The target is a DUF3168 domain-containing protein from Pseudomonadota, with the sequence: MSLEAKLKALLGPLVDGRAYADVTPDKPAFPLIVYQGAGGAEQWYVEGKRREKRHQRVQVYVWSTSRMEASAIADQIGTALCESDFPAVEPYGAPTSLYEEAIKKYGTRQDFGIWYLP

The starting design is a 75-residue minibinder, with the sequence: DFYDHFTKDERKTVERLRRILFEEARESKDAEDFKRRVKEFLKEIKKGGYKDPETARFNAILILLNIADDIERNQ

The two are predicted to dock like this:
Amino acid sequence: MSLEAKLKALLGPLVDGRAYADVTPDKPAFPLIVYQGAGGAEQWYVEGKRREKRHQRVQVYVWSTSRMEASAIADQIGTALCESDFPAVEPYGAPTSLYEEAIKKYGTRQDFGIWYLP
Amino acid sequence: DFYDHFTKDERKTVERLRRILFEEARESKDAEDFKRRVKEFLKEIKKGGYKDPETARFNAILILLNIADDIERNQ
């Protein structure tokens, strides 16, 4: 199962299934989550005792019509990832509040380093 | 044109992000990758992936934000 599929399964319940990799469908409902892999060097964990683990930096956005709702979902994302079955999850700072005037939505962004088994 | 789907405020945001990304790309060995990713995203929008202009604008902004972050991190 791909990292994107694992993230959808884990985060989807927080937003009534509206968790998407990279882009949203046409005319999406809100709130929603968009998670995006950040470019960067591939990391390897070579250990003869275990399956090869992989590491990916993931940017996780929440978008909502409500500031409070976006913040609440961001907190739930952090909890879900840190309590997940992923071998390790490393939050990169606290969620940052966003407002994009061009789309008139409240958002949050938080990056995570995610170790996962392919 | 790419901007035909955007309001004035949306155009300002996209223009600002494009300006930032262009400067970073010029200083980065990844300039061709940056141009390719933006070009491919625009092609997906034009291929009718989005019929709703507001959705097209929203996702264009998401892609530009992702590209900007990649460029900043790779410096």

The site spans a β-sheet face of the target and its neighbouring loops. Target Val34 and Trp63, with loop residues Val23, Phe30 and Ile103, form a hydrophobic patch. To one side runs the target loop from Asp22 to Pro28; to the other lie target Gln36, Gln59, Arg57, Arg109 and Asp111, a polar cluster. Helix 3 of the binder crosses all three regions. Every structure and binding outcome here is computed from a model, and none is measured. All mutations are in the binder.

The first mutant combines Y50K and N66F. Loop residue Tyr50 hydrogen-bonds to the backbone of target Thr24 and rests on target Asp26, while Asn66 in helix 3 hydrogen-bonds to target Gln36 and Gln59. Introduced into the starting design, the pair produces a predicted loss in binding. The mutant cannot be placed reliably on the target. Lost hydrogen bonds are a plausible cause, but neither mutation can be singled out.

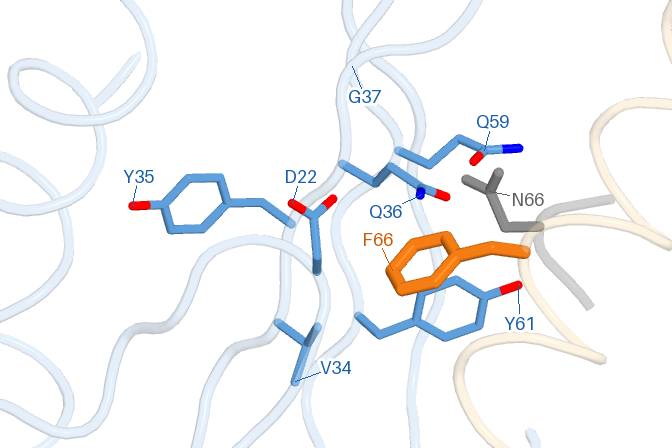
N66F, with the old side chain gray, the new one orange, and target residues including Gln36 and Gln59 blue. Each close-up shows one of several predicted models, with close polar atoms joined by dashes; a bond that most other predictions lack is treated as absent in the text.

E54S and I63L both alter helix 3, where Glu54 grazes target Ile103 and Lys105, and Ile63 sits against target Val23. In a word, the prediction is worse. No dependable binding mode emerges. Leucine may fit target Val23 less well than isoleucine, although the serine could equally be responsible.

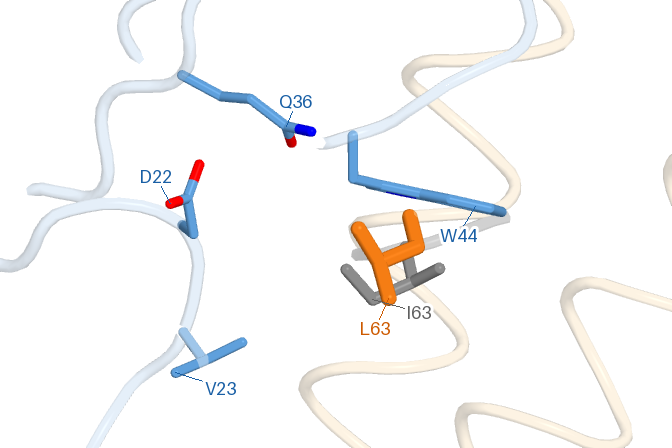
I63L near target Asp22, Val23 and Gln36.

F2K replaces a phenylalanine in the N-terminal loop that has no stable contact with the target. Predicted binding improves greatly, and this becomes the best design so far. Lys2 lies against target Ala21 and forms a salt bridge with target Asp22. Binder Tyr3 also engages that aspartate and binder Glu10 reaches target Pro25, while binder Tyr50 and Lys51 release the target loop. The gain may come from this wider rearrangement as much as from the new charge.

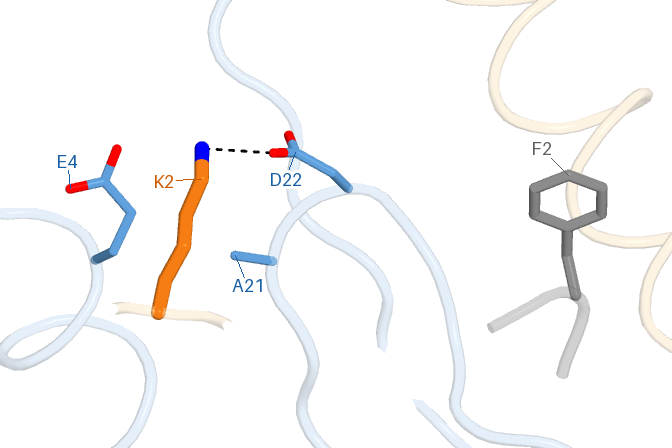
F2K beside target Glu4, Ala21 and Asp22.

R73E reverses a charge near the end of helix 3, where Arg73 leans on target Arg57 despite their like charges. With R73E, the modelled affinity falls sharply. Glu73 only brushes target Ala38, Gly39 and Gln43, and binder Asn66 loses its hydrogen bond to target Gln59. No salt bridge forms with target Arg57, which suggests that the long arginine's packing outweighs any repulsion.

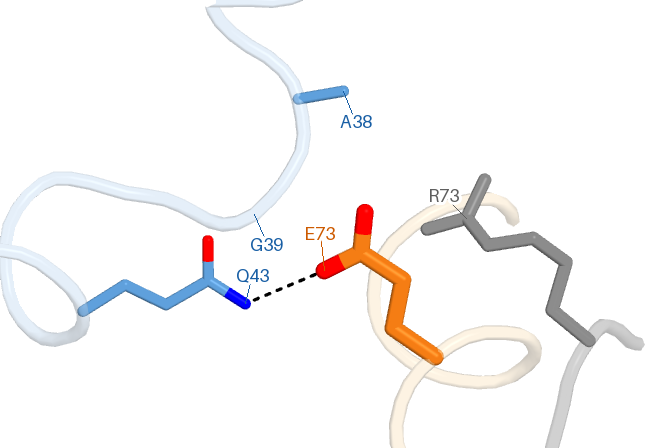
R73E with target Ala38, Gly39 and Gln43.

D52L changes the loop before helix 3. Asp52 sits close to target Asp26 and holds target Lys27 through a salt bridge and a hydrogen bond to its backbone. The mutation is predicted to strongly disfavor complex formation. The resulting geometry is uncertain, but leucine can make neither polar interaction, which probably accounts for the loss.

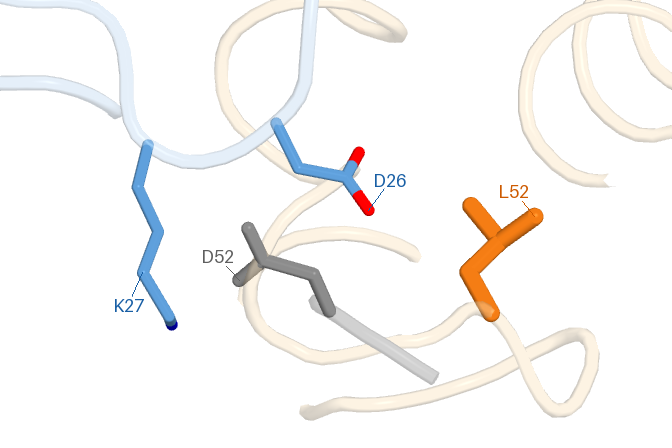
D52L next to target Asp26 and Lys27.

T55N and D69Y lie toward opposite ends of helix 3. Thr55 touches target Asp26 and hydrogen-bonds to the backbone of target Lys27; Asp69 hydrogen-bonds to target Gln59 and pairs with target Arg109. The mutant shows much reduced predicted binding. It adopts no well-defined position, and either larger side chain could be crowding a close polar contact.

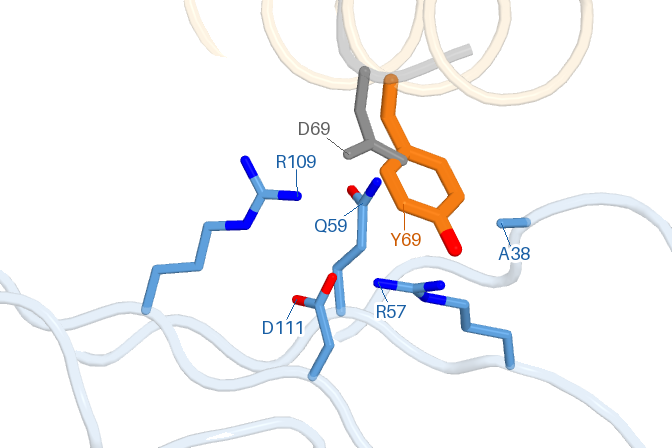
D69Y among target Arg57, Gln59, Arg109 and Asp111.

D69S shortens and neutralizes that same aspartate, which also lies near the like charge of target Asp111. Introduced into the best design so far, it produces no net change in computed binding and is not carried forward. Ser69 hydrogen-bonds to target Gln59 and Arg109, so a small polar group seems able to stand in for the salt bridge.

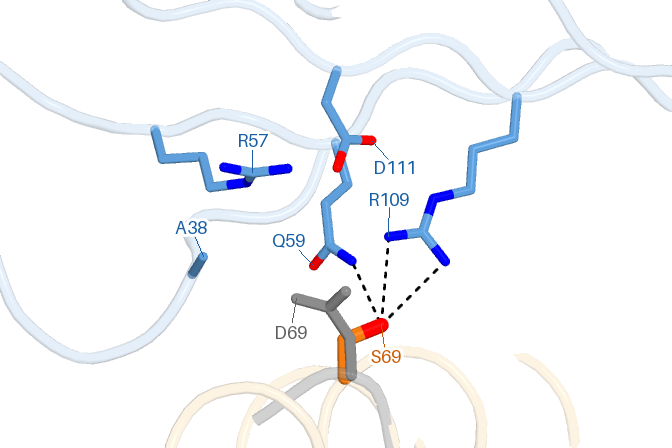
D69S facing target Gln59, Arg109 and Asp111.

The next mutant pairs R18L with L62F. Arg18 in helix 1 has no persistent target partner, whereas Leu62, midway along helix 3, nestles against target Val34 and Trp63 and makes a backbone hydrogen bond to target Gln36. In short, the prediction is far worse. The model finds no convincing complex. Phenylalanine may be too bulky here, though R18L could contribute.

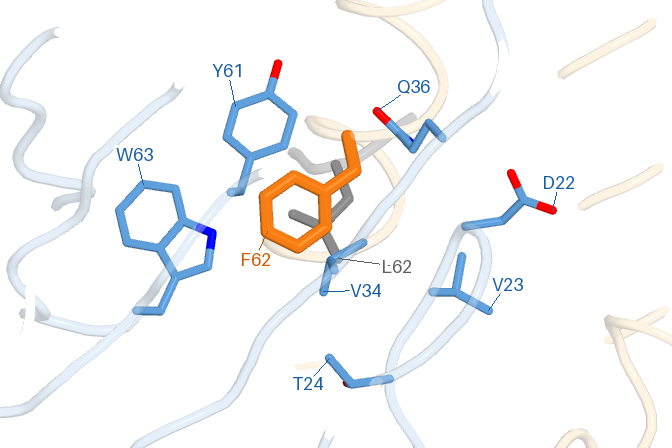
L62F against target Val34, Gln36 and Trp63.

L62Y changes only the leucine that covers target Val34 and Trp63. Predicted binding worsens severely. Again the mutant has no reliable placement, and the two results together suggest that this space suits an aliphatic side chain better than an aromatic ring.

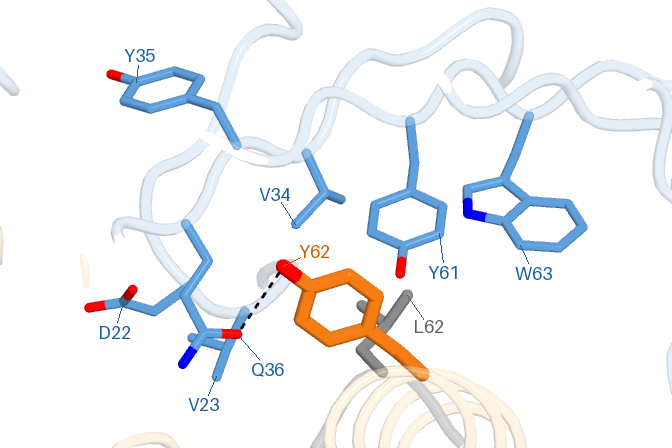
L62Y with target Val34, Tyr61 and Trp63.

F6L trims an N-terminal loop residue that touches target Val23, Thr24 and Pro25. With F6L, the predicted affinity rises, and it joins F2K in the best design so far. Leu6 keeps contact with target Val23 and Pro25, and binder His5 gains a hydrogen bond to the backbone of target Val23. The smaller side chain may let the two loops settle closer together.

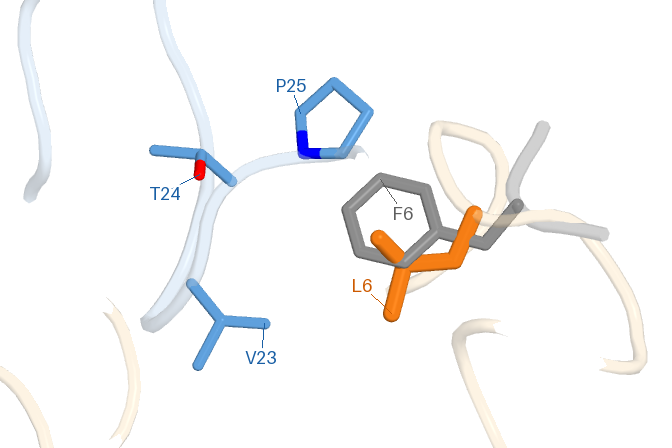
F6L along target Val23, Thr24 and Pro25.

R57I replaces the binder's own Arg57, a helix 3 residue resting on target Ala102. It is expected to disfavor complex formation. Ile57 only skims target Ala102 and Ile103. Binder Asp69 gains a salt bridge with target Arg57, but binder Ile63 leaves target Val23 and binder Asn66 loses its bond to the backbone of target Gly37, perhaps because the helix shifts.

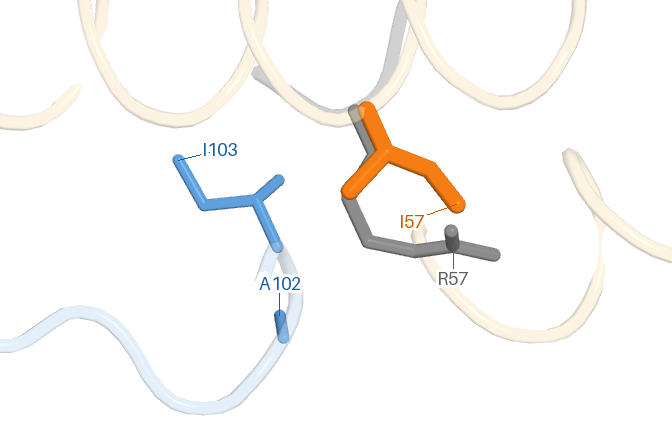
R57I near target Ala102 and Ile103.

F58P removes a helix 3 ring that lies among target Thr24, Trp63 and Ile103. The mutant shows greatly reduced binding in the model. Its contacts cannot be assigned with confidence, but proline probably both empties a hydrophobic site and distorts the helix.

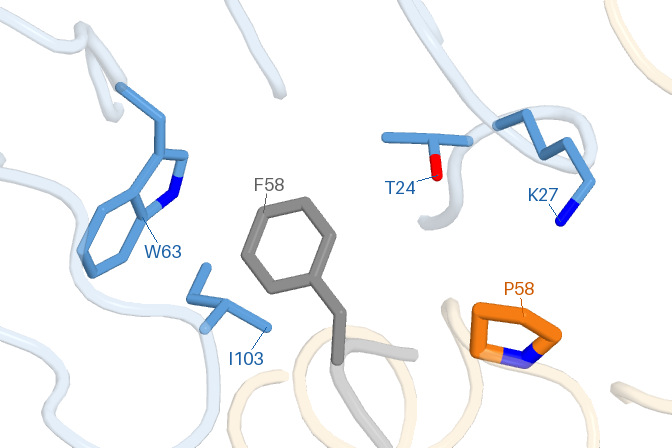
F58P with target Thr24, Trp63 and Ile103.

E24I alters a helix 1 glutamate that makes no lasting target contact. Placed in the best design so far, it produces a loss in predicted binding. Ile24 does not engage the target either, so the contacts leave this result unexplained.

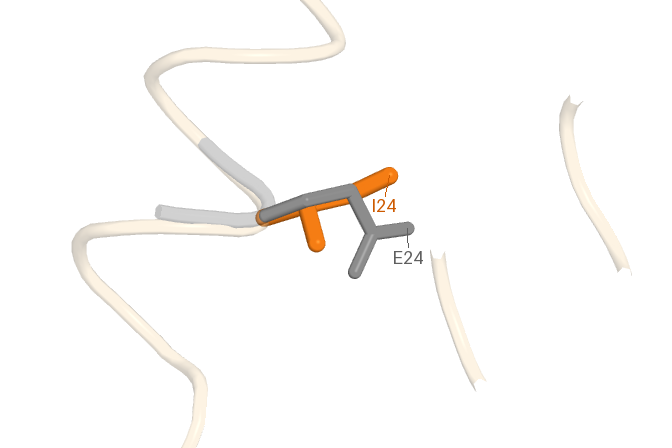
E24I, with no target residue close enough to draw.

Another mutant carries both F22R and E24I, at helix 1 positions away from the interface. The computed verdict, in a word, is worse. Neither new side chain holds the target, although binder Arg18 gains a salt bridge with target Asp22. The loss resembles that of E24I alone.

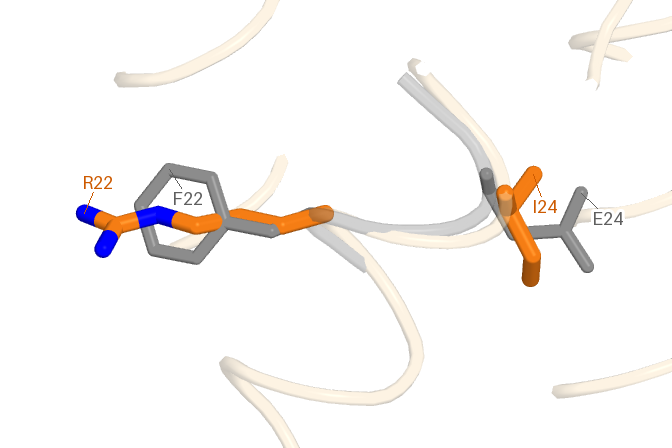
F22R and E24I, with no target residue in range.

D52S and F58Y change the aspartate that holds target Lys27 and the ring that meets target Thr24, Trp63 and Ile103. Modelled binding worsens greatly. Ser52 makes a backbone hydrogen bond to target Asp26 and still touches target Lys27, but lacks both polar links to the lysine. Tyr58 hydrogen-bonds to target Trp63 and trades target Thr24 for Glu100, while binder Glu10 leaves target Pro25 and Asp26. A looser hold on the target loop, from either mutation, is the likely cause.

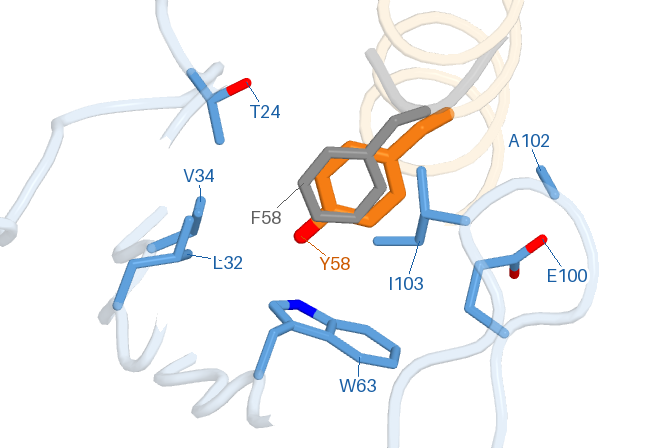
F58Y among target Thr24, Trp63, Glu100 and Ile103.

F22R alone replaces the helix 1 phenylalanine, which has no regular target partner. The predicted affinity stays about where it was, and the mutation is not kept. Arg22 remains off the interface, and the bridge from binder Arg18 to target Asp22 reappears without evident benefit. This points to E24I as the liability in the earlier pair.

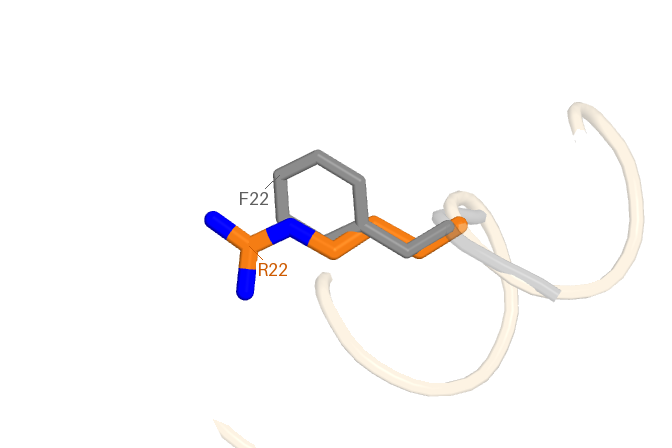
F22R, with no target residue near enough to appear.

E54R and R57K sit early in helix 3, where Glu54 lightly contacts target Ile103 and binder Arg57 meets target Ala102. Together they are predicted to strongly disfavor complex formation. No trustworthy arrangement results. Reversing the charge at position 54 may upset local electrostatics, but the two effects cannot be separated.

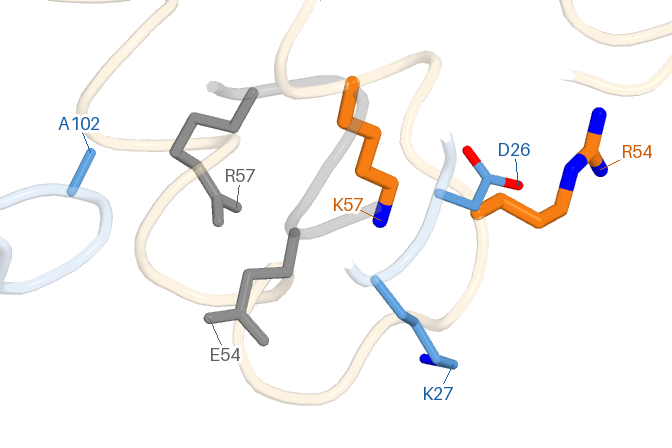
E54R and R57K with target Asp26, Lys27 and Ala102.

K2S and T55S shorten two interface residues. Lys2 now touches target Glu4 and pairs with target Asp22, while Thr55 engages target Asp26 and the backbone of target Lys27. The mutant shows essentially unchanged predicted binding and is set aside. Ser55 preserves the threonine's contacts, whereas Ser2 disengages and binder Tyr3 and Asp52 lose hydrogen bonds. New packing by binder Phe58, Ile61 and Leu65 may compensate, or part of the benefit of F2K may lie in removing phenylalanine.

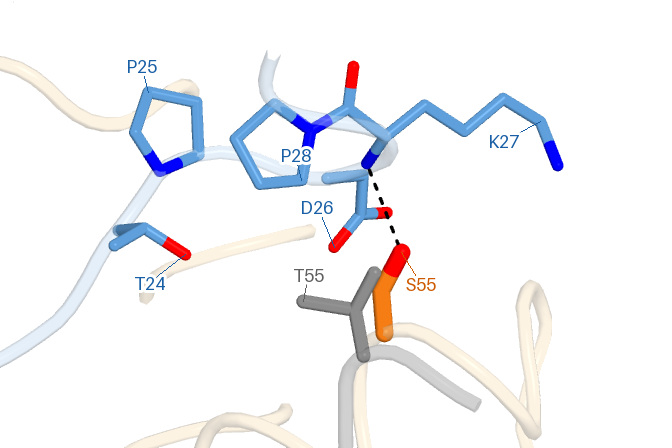
T55S beside the target loop from Thr24 to Pro28.

R57I returns together with L64S. Binder Arg57 rests on target Ala102, and Leu64, also in helix 3, has no consistent target contact. Introduced into the best design so far, the pair produces a predicted gain in binding, and both are kept. Ile57 again just grazes target Ala102 and Ile103, Ser64 stays off the interface, and binder Phe58 gains contact with target Pro28. Because R57I alone is unfavorable, the gain appears to require L64S, which is not tested by itself. The helix may be subtly reseated, but the contacts do not show how.

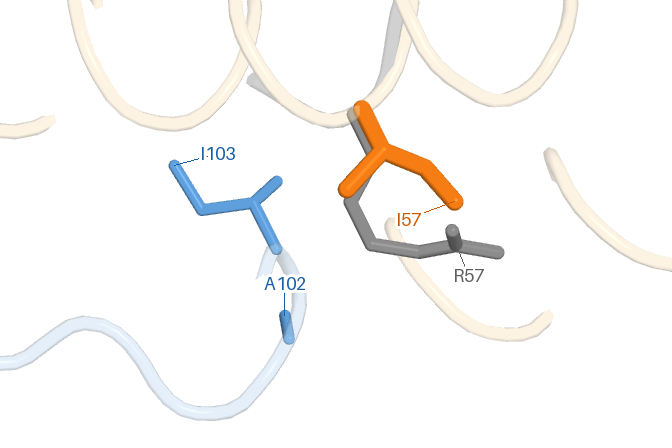
R57I in the double mutant, with target Ala102 and Ile103.

The best design overall carries F2K, F6L, R57I and L64S, has a confidently modelled interface, and is predicted to bind far better than the start. Its sequence is: DKYDHLTKDERKTVERLRRILFEEARESKDAEDFKRRVKEFLKEIKKGGYKDPETAIFNAILISLNIADDIERNQ

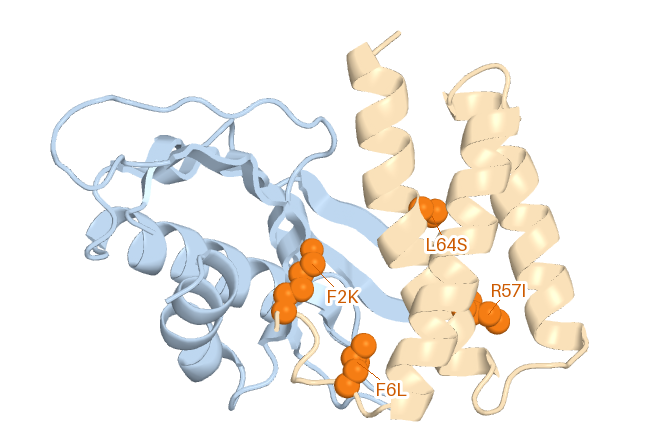
The whole final complex, with the target pale blue, the binder pale orange and the side chains that differ from the start as orange spheres.

Against this target, the predictions favor a helix with a closely fitted hydrophobic centre and polar ends. Binder Phe58 and Leu62 cover the patch around target Trp63, with phenylalanine preferred at the first position and an aliphatic side chain at the second, while binder Ile63 meets target Val23. At one end, binder Asp52, Asn59 and a small hydroxyl residue at position 55 hold the target loop from Thr24 to Lys27. At the other, binder Asn66, aspartate or serine at 69, and Arg73 meet the polar cluster. The binder's N-terminal loop does better with lysine at 2 and leucine at 6 than with phenylalanines, and binder Ile57 is favored only alongside Ser64.

The predictions argue against aromatic rings at binder position 62, proline at 58, leucine at 52, glutamate at 73 and, for reasons the interface does not reveal, isoleucine at 24.